# Pairing a strand and seating a helix on acetyltransferase YpeA

This site on YpeA, an acetyltransferase from Clostridia, poses a mixed chemical problem. A binder has to satisfy the backbone hydrogen bonds of an exposed strand and cover hydrophobic side chains that lie among charged and polar ones. All structures and outcomes here are computed predictions, untested by experiment.

Target sequence: MIIRQMDINDYEEILKLWTEVPNVESNQLQSKDKLERFLRKNSSYNLVCQVNNKIIGTLLCGSDGQRAHIYHLAIREDYRSKETESYMINELIRKLKKDGVEECSLFVRDYNYEEQDFWITEGWKESRELLIFSRKL

Starting 64-residue minibinder: SRRRNARFIIIVEERGDYVTVTAIDRGGGPPDSAAETVDAEDFDRFVFFLIMYRKVDMLRARKQ

Backbone model:
């Protein structure tokens, strides 16, 4: 199991993974051009996990140097385990700490109790300072 | 409920080609808010994250 930096040449394999994993939230990163722009801005924090030379997981993260935000963590179903997810998260945290980033966060929908429980089990804390409301007009 | 005690309320409003992110500080003292508008084409989760914390940081600094 190898974790390495994501490269735009991974796009076709990544896209295939994303169609297999439920809950792909953003169509924006399903365009090759959009992913390339994102990787250019955030080259160090976008990771792939490989087993037998195949990508089985992706983690997307961006940072402004002070705070970082995880966009998504996707693991192919047959490789999904708490150990695999934790390994990718810990590698990201190591890189963020090395670069002096002070905080890493993510958003979870308030009704998604399973995902909330996962992050709490991973040692993350719910932020009670923010409520987010959205409306399309 | 614990959600009623959130200090910051973040409102995201999509209006045609634009998105406005408003942060409202419900902390002690006079109520305050800060907002930013961006093109919807440029709006994604990372841009939202950046705007949100920039406005939250601005509001925190005002109440010192």
């Amino acid at each position: 199991m190898i974790i390495r930096q994501m490269d735009i040449n991974d796009y076709e394999e990544i896209l295939k993974l994303w169609t297999e994993v439920p809950n792909v939230e953003s169509n924006q990163l399903q365009s090759k051009d959009k992913l390339e722009r994102f990787l250019r801005k955030n080259s160090s924090y976008n990771l792939v996990c490989q087993v037998n030379n195949k990508i089985i997981g992706t983690l997307l993260c961006g940072s402004d140097g002070q705070r970082a935000h995880i966009y998504h963590l996707a693991i192919r179903e047959d490789y999904r385990s708490k150990e695999t997810e934790s390994y990718m998260i810990n590698e990201l945290i190591r890189k963020l700490k090395k670069d002096g980033v002070e905080e890493c966060s993510l958003f979870v929908r308030d009704y998604n109790y399973e995902e909330q429980d996962f992050w709490i089990t991973e040692g993350w804390k719910e932020s009670r300072e923010l409520l987010i409301f959205s409306r399309k007009l | 409920s614990r959600r009623r005690n959130a200090r910051f309320i973040i409102i995201v409003e999509e209006r045609g080609d634009y998105v406005t992110v408003t942060a409202i500080d419900r902390g002690g003292g006079p109520p305050d808010s800060a907002a930013e508008t961006v093109d919807a084409e440029d709006f994604d989760r990372f841009v939202f994250f950046l705007i949100m914390y920039r406005k939250v940081d601005m509001l925190r600094a005002r109440k010192q």

At the start, the binder's first strand pairs with target residues 129 to 137, while its helix lies against target Phe38, Arg67, Tyr71 and Phe107. Each mutant is made from, and compared with, the incumbent, the best design so far. Substitutions are always in the binder and carry forward only when a mutant becomes the incumbent.

## The paired strand and the helix face

What does F8S+R60E do? It ranks far worse. Binder Phe8 lay against target Leu130 and binder Arg60 formed a salt bridge with target Glu129, so either loss could matter, but the mutant cannot be placed reliably.

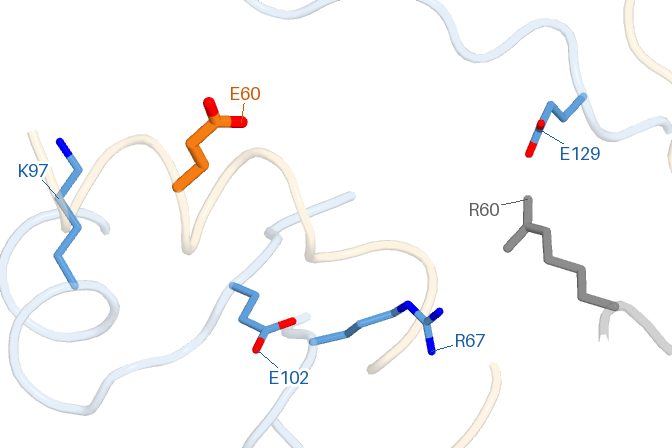
R60E, overlaid on the earlier pose near target Arg67 and Glu129, with the old side chain gray, the new one orange and target residues blue. Dashes in these pictures mark polar contacts in a single prediction; a bond that most other predictions lack is treated as absent in the text.

How does I9K+F49M fare? Predicted affinity is far lower, again with no dependable pose. A charge replaces the isoleucine beside target Leu131 and Phe133, and a flexible chain replaces the ring against target Arg67, Ala68 and His69. Both plausibly spoil the packing.

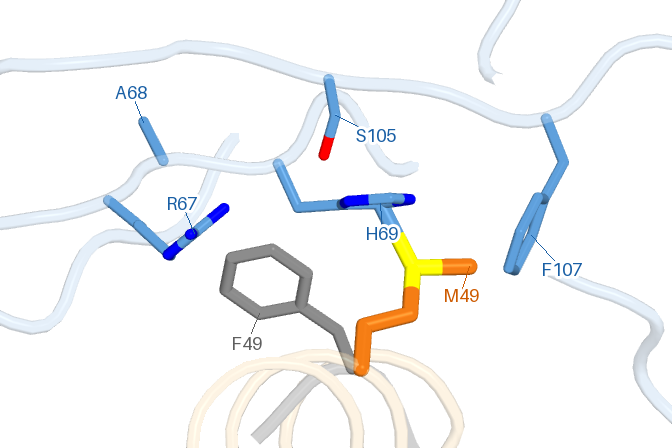
F49M beside target Arg67, Ala68 and His69.

## The pocket at target Phe38 and Tyr71

What about I9V+R45M+F46H? The modelled interaction gets stronger, making this the incumbent. Binder Val9 keeps only target Phe133, and binder Met45 trades a salt bridge with target Glu25 for contact with target Phe107. Binder His46 still sits against target Phe38 and hydrogen bonds to target Asn42 and Tyr71. A polar ring may suit this partly polar pocket, though its effect is not isolated.

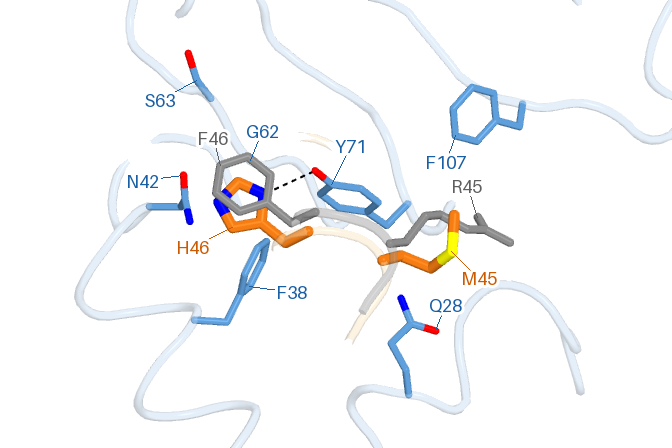
R45M+F46H among target Phe38, Asn42, Tyr71 and Phe107.

Where does I11L+H46F+M52V land? It ranks worse. Binder Leu11 meets target Phe133 more fully, but binder Phe46 lacks histidine's hydrogen bonds, and the shorter Val52 loses target Phe107 and only grazes target Leu130.

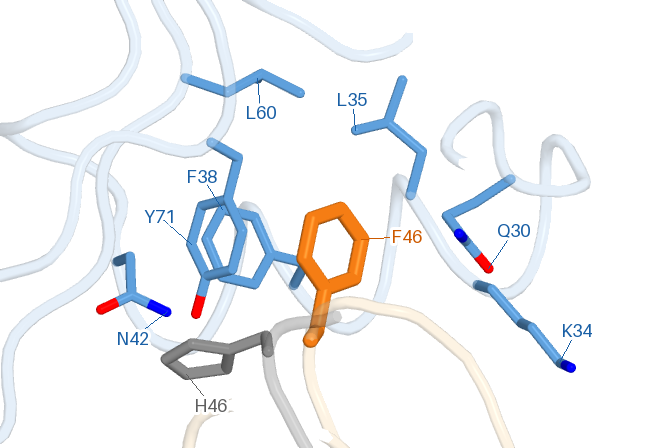
H46F near target Phe38, Leu60 and Tyr71.

What happens with E14M+R15L+H46F? Predicted affinity is much lower. Besides the pocket's hydrogen bonds, the binder loses the backbone pairing of position 14 with target Arg135 and Leu137, and its Leu15 makes no lasting contact. The strand's end appears to peel away.

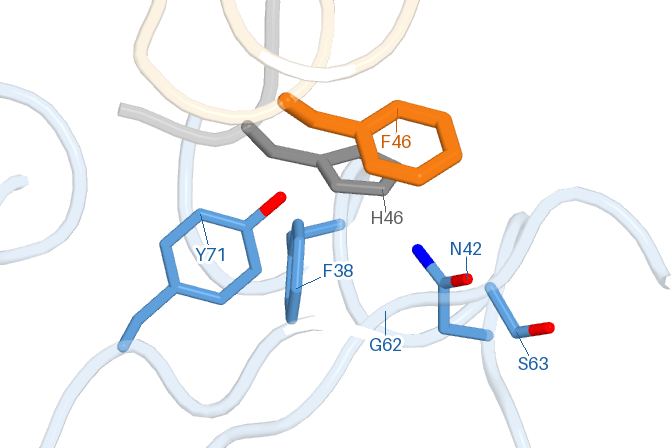
H46F with target Phe38, Asn42, Ser63 and Tyr71.

And R3L+H46F? The modelled interaction weakens. Binder loop position 3 exchanges a salt bridge with target Glu126 for packing against target Phe133. Phenylalanine again occupies the pocket without histidine's hydrogen bonds, suggesting that filling the space is only part of the job.

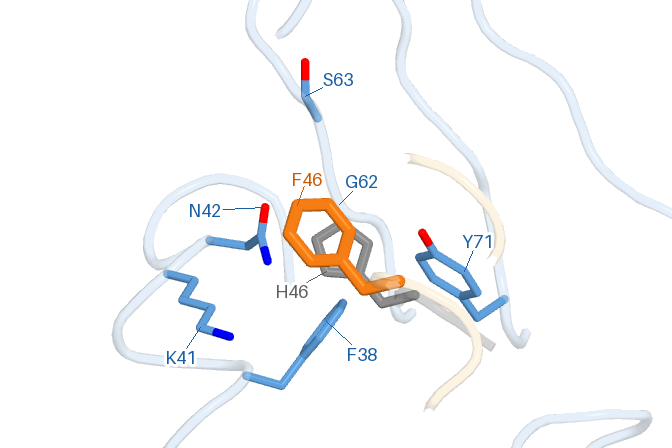
H46F beside target Phe38, Lys41, Asn42 and Tyr71.

## The leading loop and the helix flanks

How does R7K+R60E compare? It ranks worse. Binder Lys7 preserves the loop's backbone bond to target Glu129, whereas binder Glu60 loses the salt bridge to that residue. Repulsion between the acids is a plausible cause.

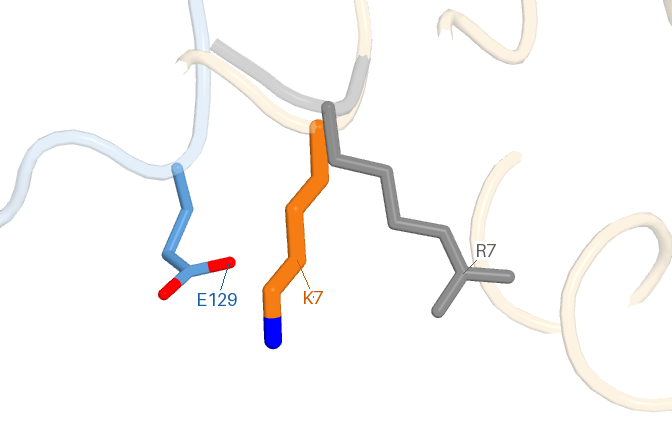
R7K next to target Glu129.

What follows from R7L+F48Y? The modelled interaction gets far weaker. Binder Leu7 retains the backbone bond, but binder Tyr48 loses target Phe107 while keeping Ile132, perhaps because a hydroxyl fits poorly on this hydrophobic patch. Strand pairing also loosens at target Arg135.

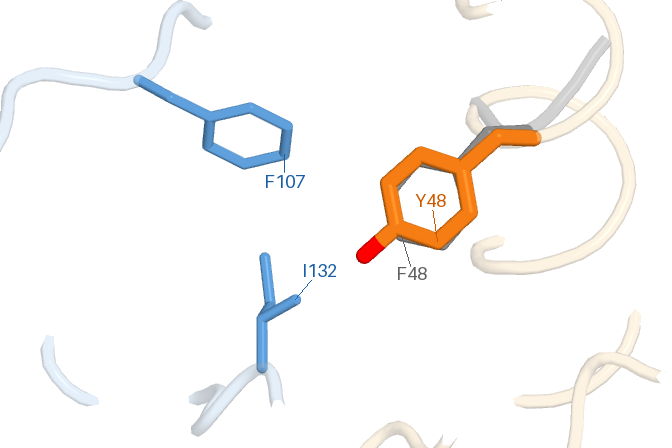
F48Y with target Phe107 and Ile132.

What do the helix substitutions V47T+V56I bring? Predicted affinity is higher, and both carry forward. Binder Thr47 reaches target Lys41, where valine had no stable contact, while binder Ile56 only brushes target Leu130, as before. Nearby, binder Asp44 gains a salt bridge to target Lys41 and binder Met45 a backbone hydrogen bond to target Gln28. The helix's start may be better seated, although binder His46 loses its bond to target Asn42.

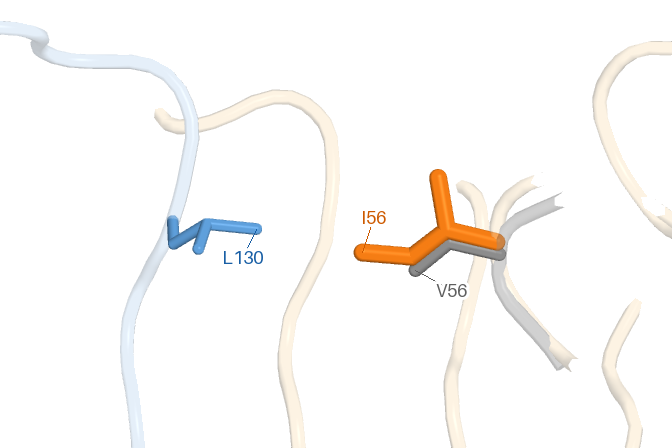
V56I near target Leu130.

## The strand's side chains and the start of the helix

How does E14Q+H46Y turn out? It ranks far worse. Binder Gln14 loses the backbone pairing with target Arg135 and Leu137. The bulkier binder Tyr46 bonds to the backbone of target Ser63 instead of to Tyr71, and the salt bridge to target Lys41 disappears.

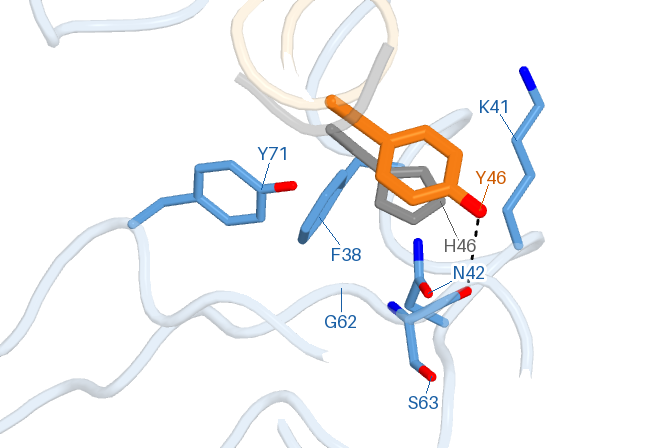
H46Y among target Phe38, Ser63 and Tyr71.

What comes of V9I+L50M? Predicted affinity is about the same, so the incumbent stays. Binder Ile9 adds contact with target Leu131, binder Met50 meets target Asp64 as leucine did, and binder His46 loses touch with target Gly62.

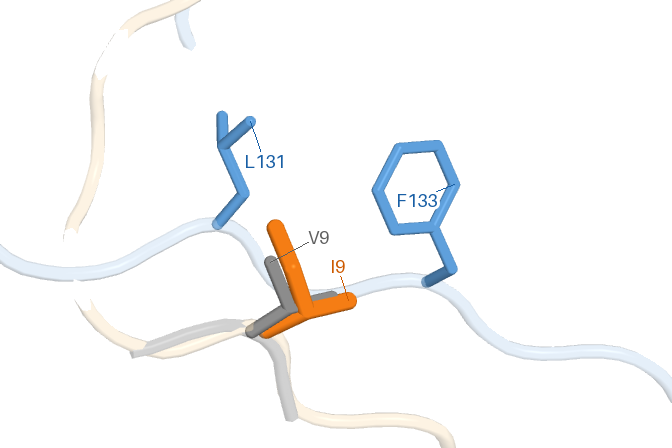
V9I beside target Leu131 and Phe133.

What about I11V+D57W? The modelled interaction becomes much weaker. Binder position 11 skims target Phe133 either way, but binder Trp57 forfeits aspartate's salt bridge with target Arg67 and finds no steady replacement. That loss is the likelier explanation, though the bridge to target Lys41 goes too.

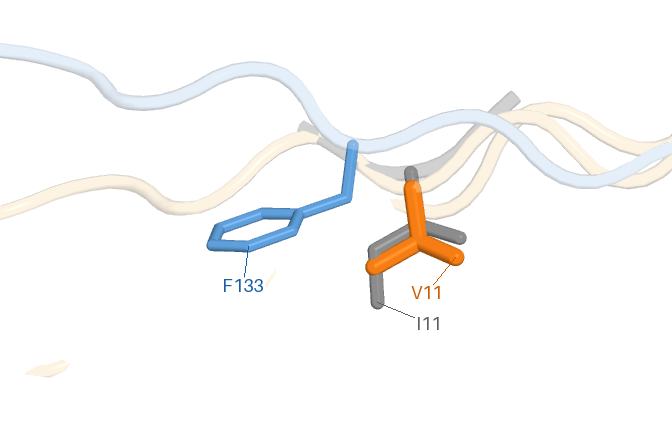
I11V near target Phe133.

Where does A6P+R15N+M45E rank? Worse than the incumbent. The binder's loop residues Pro6 and Asn15 keep their predecessors' contacts. Binder Glu45 hydrogen bonds to target Ser26 and Asn27 but leaves target Glu25 and Leu29, and the bridge to target Lys41 breaks. An acid may be unwelcome so near target Glu25.

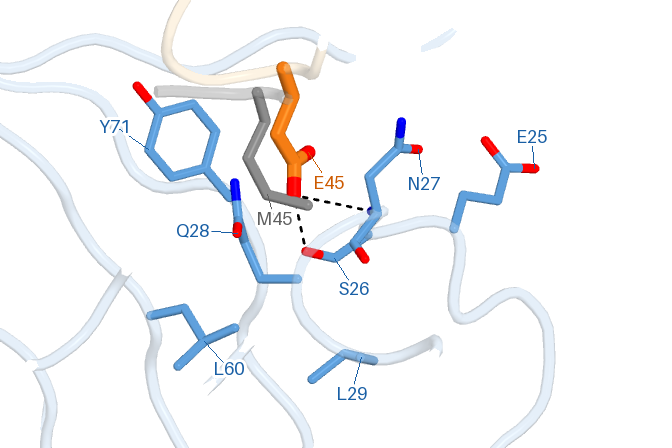
M45E among target Glu25, Ser26, Asn27 and Leu29.

What is the effect of H46F+F48L? Predicted affinity is lower. Binder Phe46 keeps the pocket packing without the hydrogen bond to target Tyr71, while the smaller binder Leu48 no longer holds target Phe107 or Ile132. Either loss could be responsible.

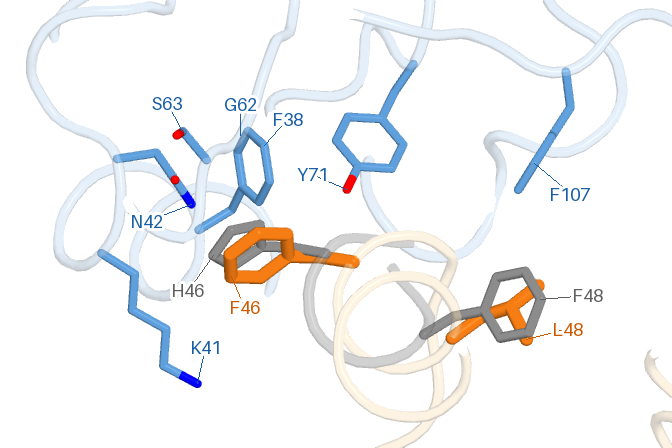
H46F+F48L with target Phe38, Tyr71 and Phe107.

## The length of the strand and the middle of the helix

How does F8Y+R15H+K55F do? It ranks better and becomes the incumbent. Binder Tyr8 preserves the backbone pairing with target Glu129 and Leu131, binder His15 still rests on target Leu137, and binder position 55 remains without a steady partner. The contacts do not explain the gain.

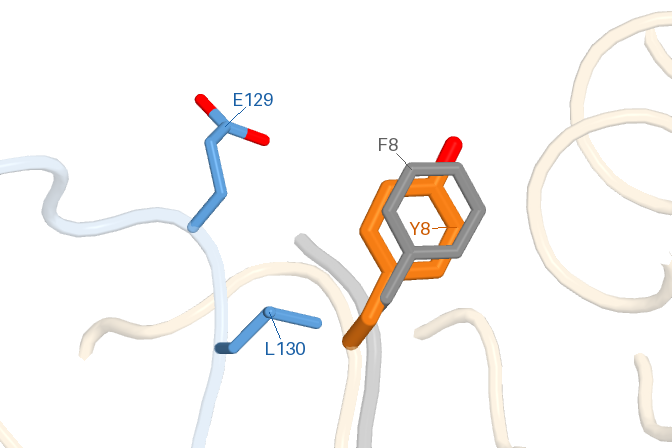
F8Y beside target Glu129 and Leu130.

And V12I+F49E? Predicted affinity is far lower. Binder Ile12 behaves like valine, but binder Glu49 gives up target Ser63, Asp64, Arg67 and Ala68, lying instead against target His69, Tyr71 and Phe107. Replacing a broad ring with a partly buried charge is probably costly.

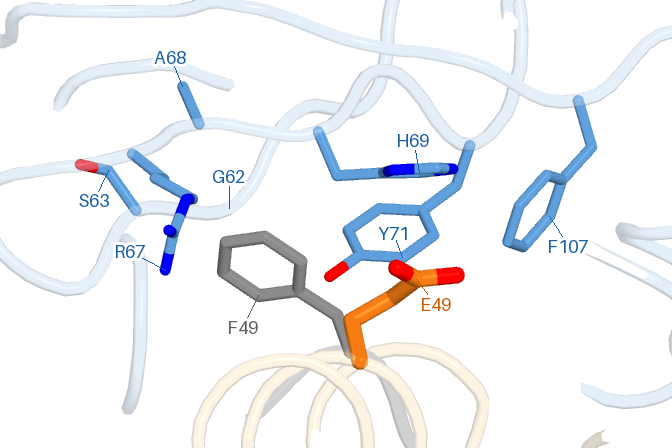
F49E among target Arg67, His69, Tyr71 and Phe107.

What happens with R7M+I10L+D44V? It ranks far worse, and no trustworthy pose emerges. Binder Ile10 had fitted against target Leu130 and Ile132, and leucine is generally less inclined to form strands. Binder Val44 cannot make a salt bridge to target Lys41. Which change matters remains uncertain.

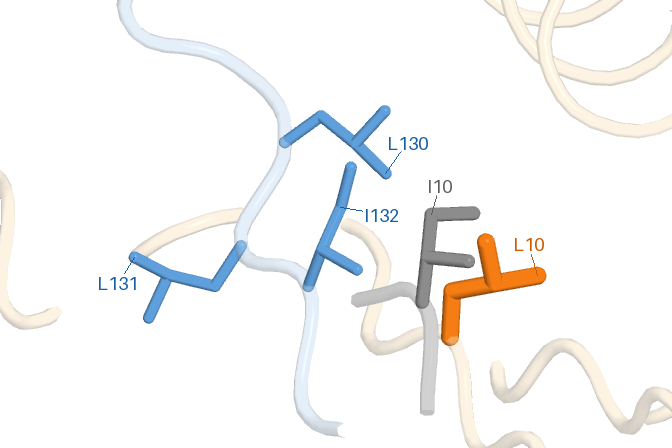
I10L near target Leu130, Leu131 and Ile132.

How does E13N+F48A fare? The modelled interaction gets far weaker. Binder Asn13 drops the salt bridge to target Arg135, and binder Ala48 falls short of target Phe107 and Ile132. Charge pairing and hydrophobic cover vanish together, so both may contribute.

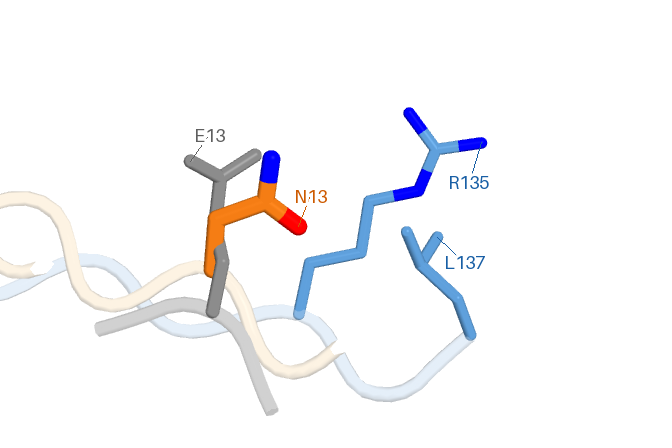
E13N with target Arg135 and Leu137.

What does V9I+M52L yield? Predicted affinity is higher, and the mutant takes over as incumbent. Binder Ile9 adds target Leu131 to its contact with Phe133, while binder Leu52 covers target Phe107 and Leu130 as methionine did. Since V9I+L50M made little difference, the less flexible leucine may be what helps, but no mutant tests it alone.

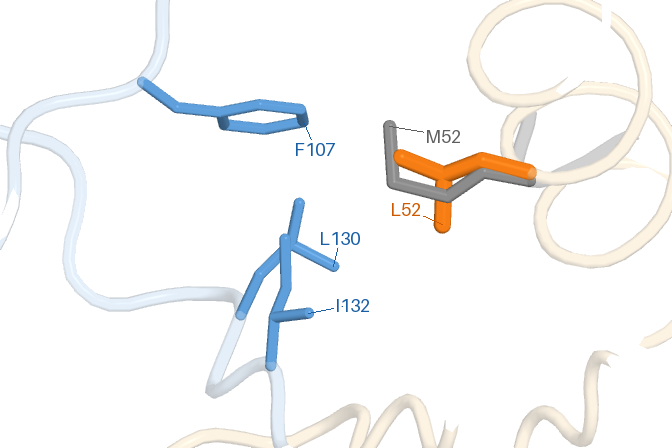
M52L beside target Phe107, Leu130 and Ile132.

## The whole interface

The best design is this last incumbent, which ranks far better than the start and has a confidently predicted interface. It carries F8Y+R15H+R45M+F46H+V47T+M52L+K55F+V56I, with position 9 back at isoleucine.

Final sequence: SRRRNARYIIIVEEHGDYVTVTAIDRGGGPPDSAAETVDAEDFDMHTFFLILYRFIDMLRARKQ

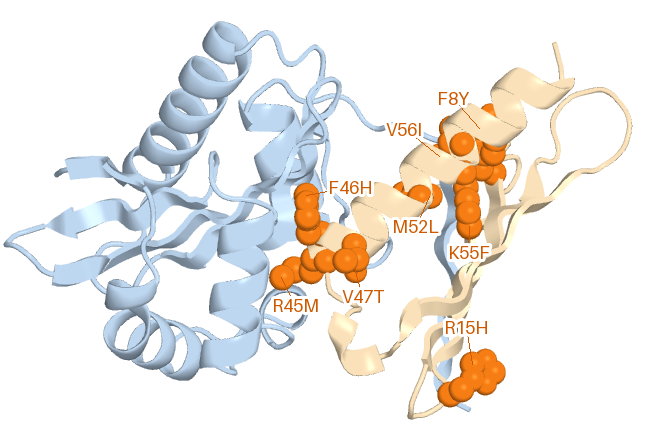
The final complex, with the target pale blue, the binder pale orange and side chains that differ from the start as orange spheres.

Because substitutions always come in groups, preferences at single positions are inferences. The predictions favor a binder backbone paired from position 7 through 14 with target residues 129 to 137. Along it, they favor an aromatic residue at 8, branched hydrophobic residues at 9 and 10, and glutamates at 13 and 14, near target Arg135 and Lys136.

On the binder's helix, they favor methionine at 45, histidine at 46 to combine packing with a hydrogen bond to target Tyr71, phenylalanines at 48 and 49, and leucine at 52. Around this core, binder Asp44, Asp57 and Arg60 complement target Lys41, Arg67 and Glu129, respectively.

The predictions disfavor removing those charge pairs, loosening the strand's end, placing an acid at binder position 45 or 49, exchanging binder His46 for a larger ring, and shrinking or hydroxylating binder Phe48.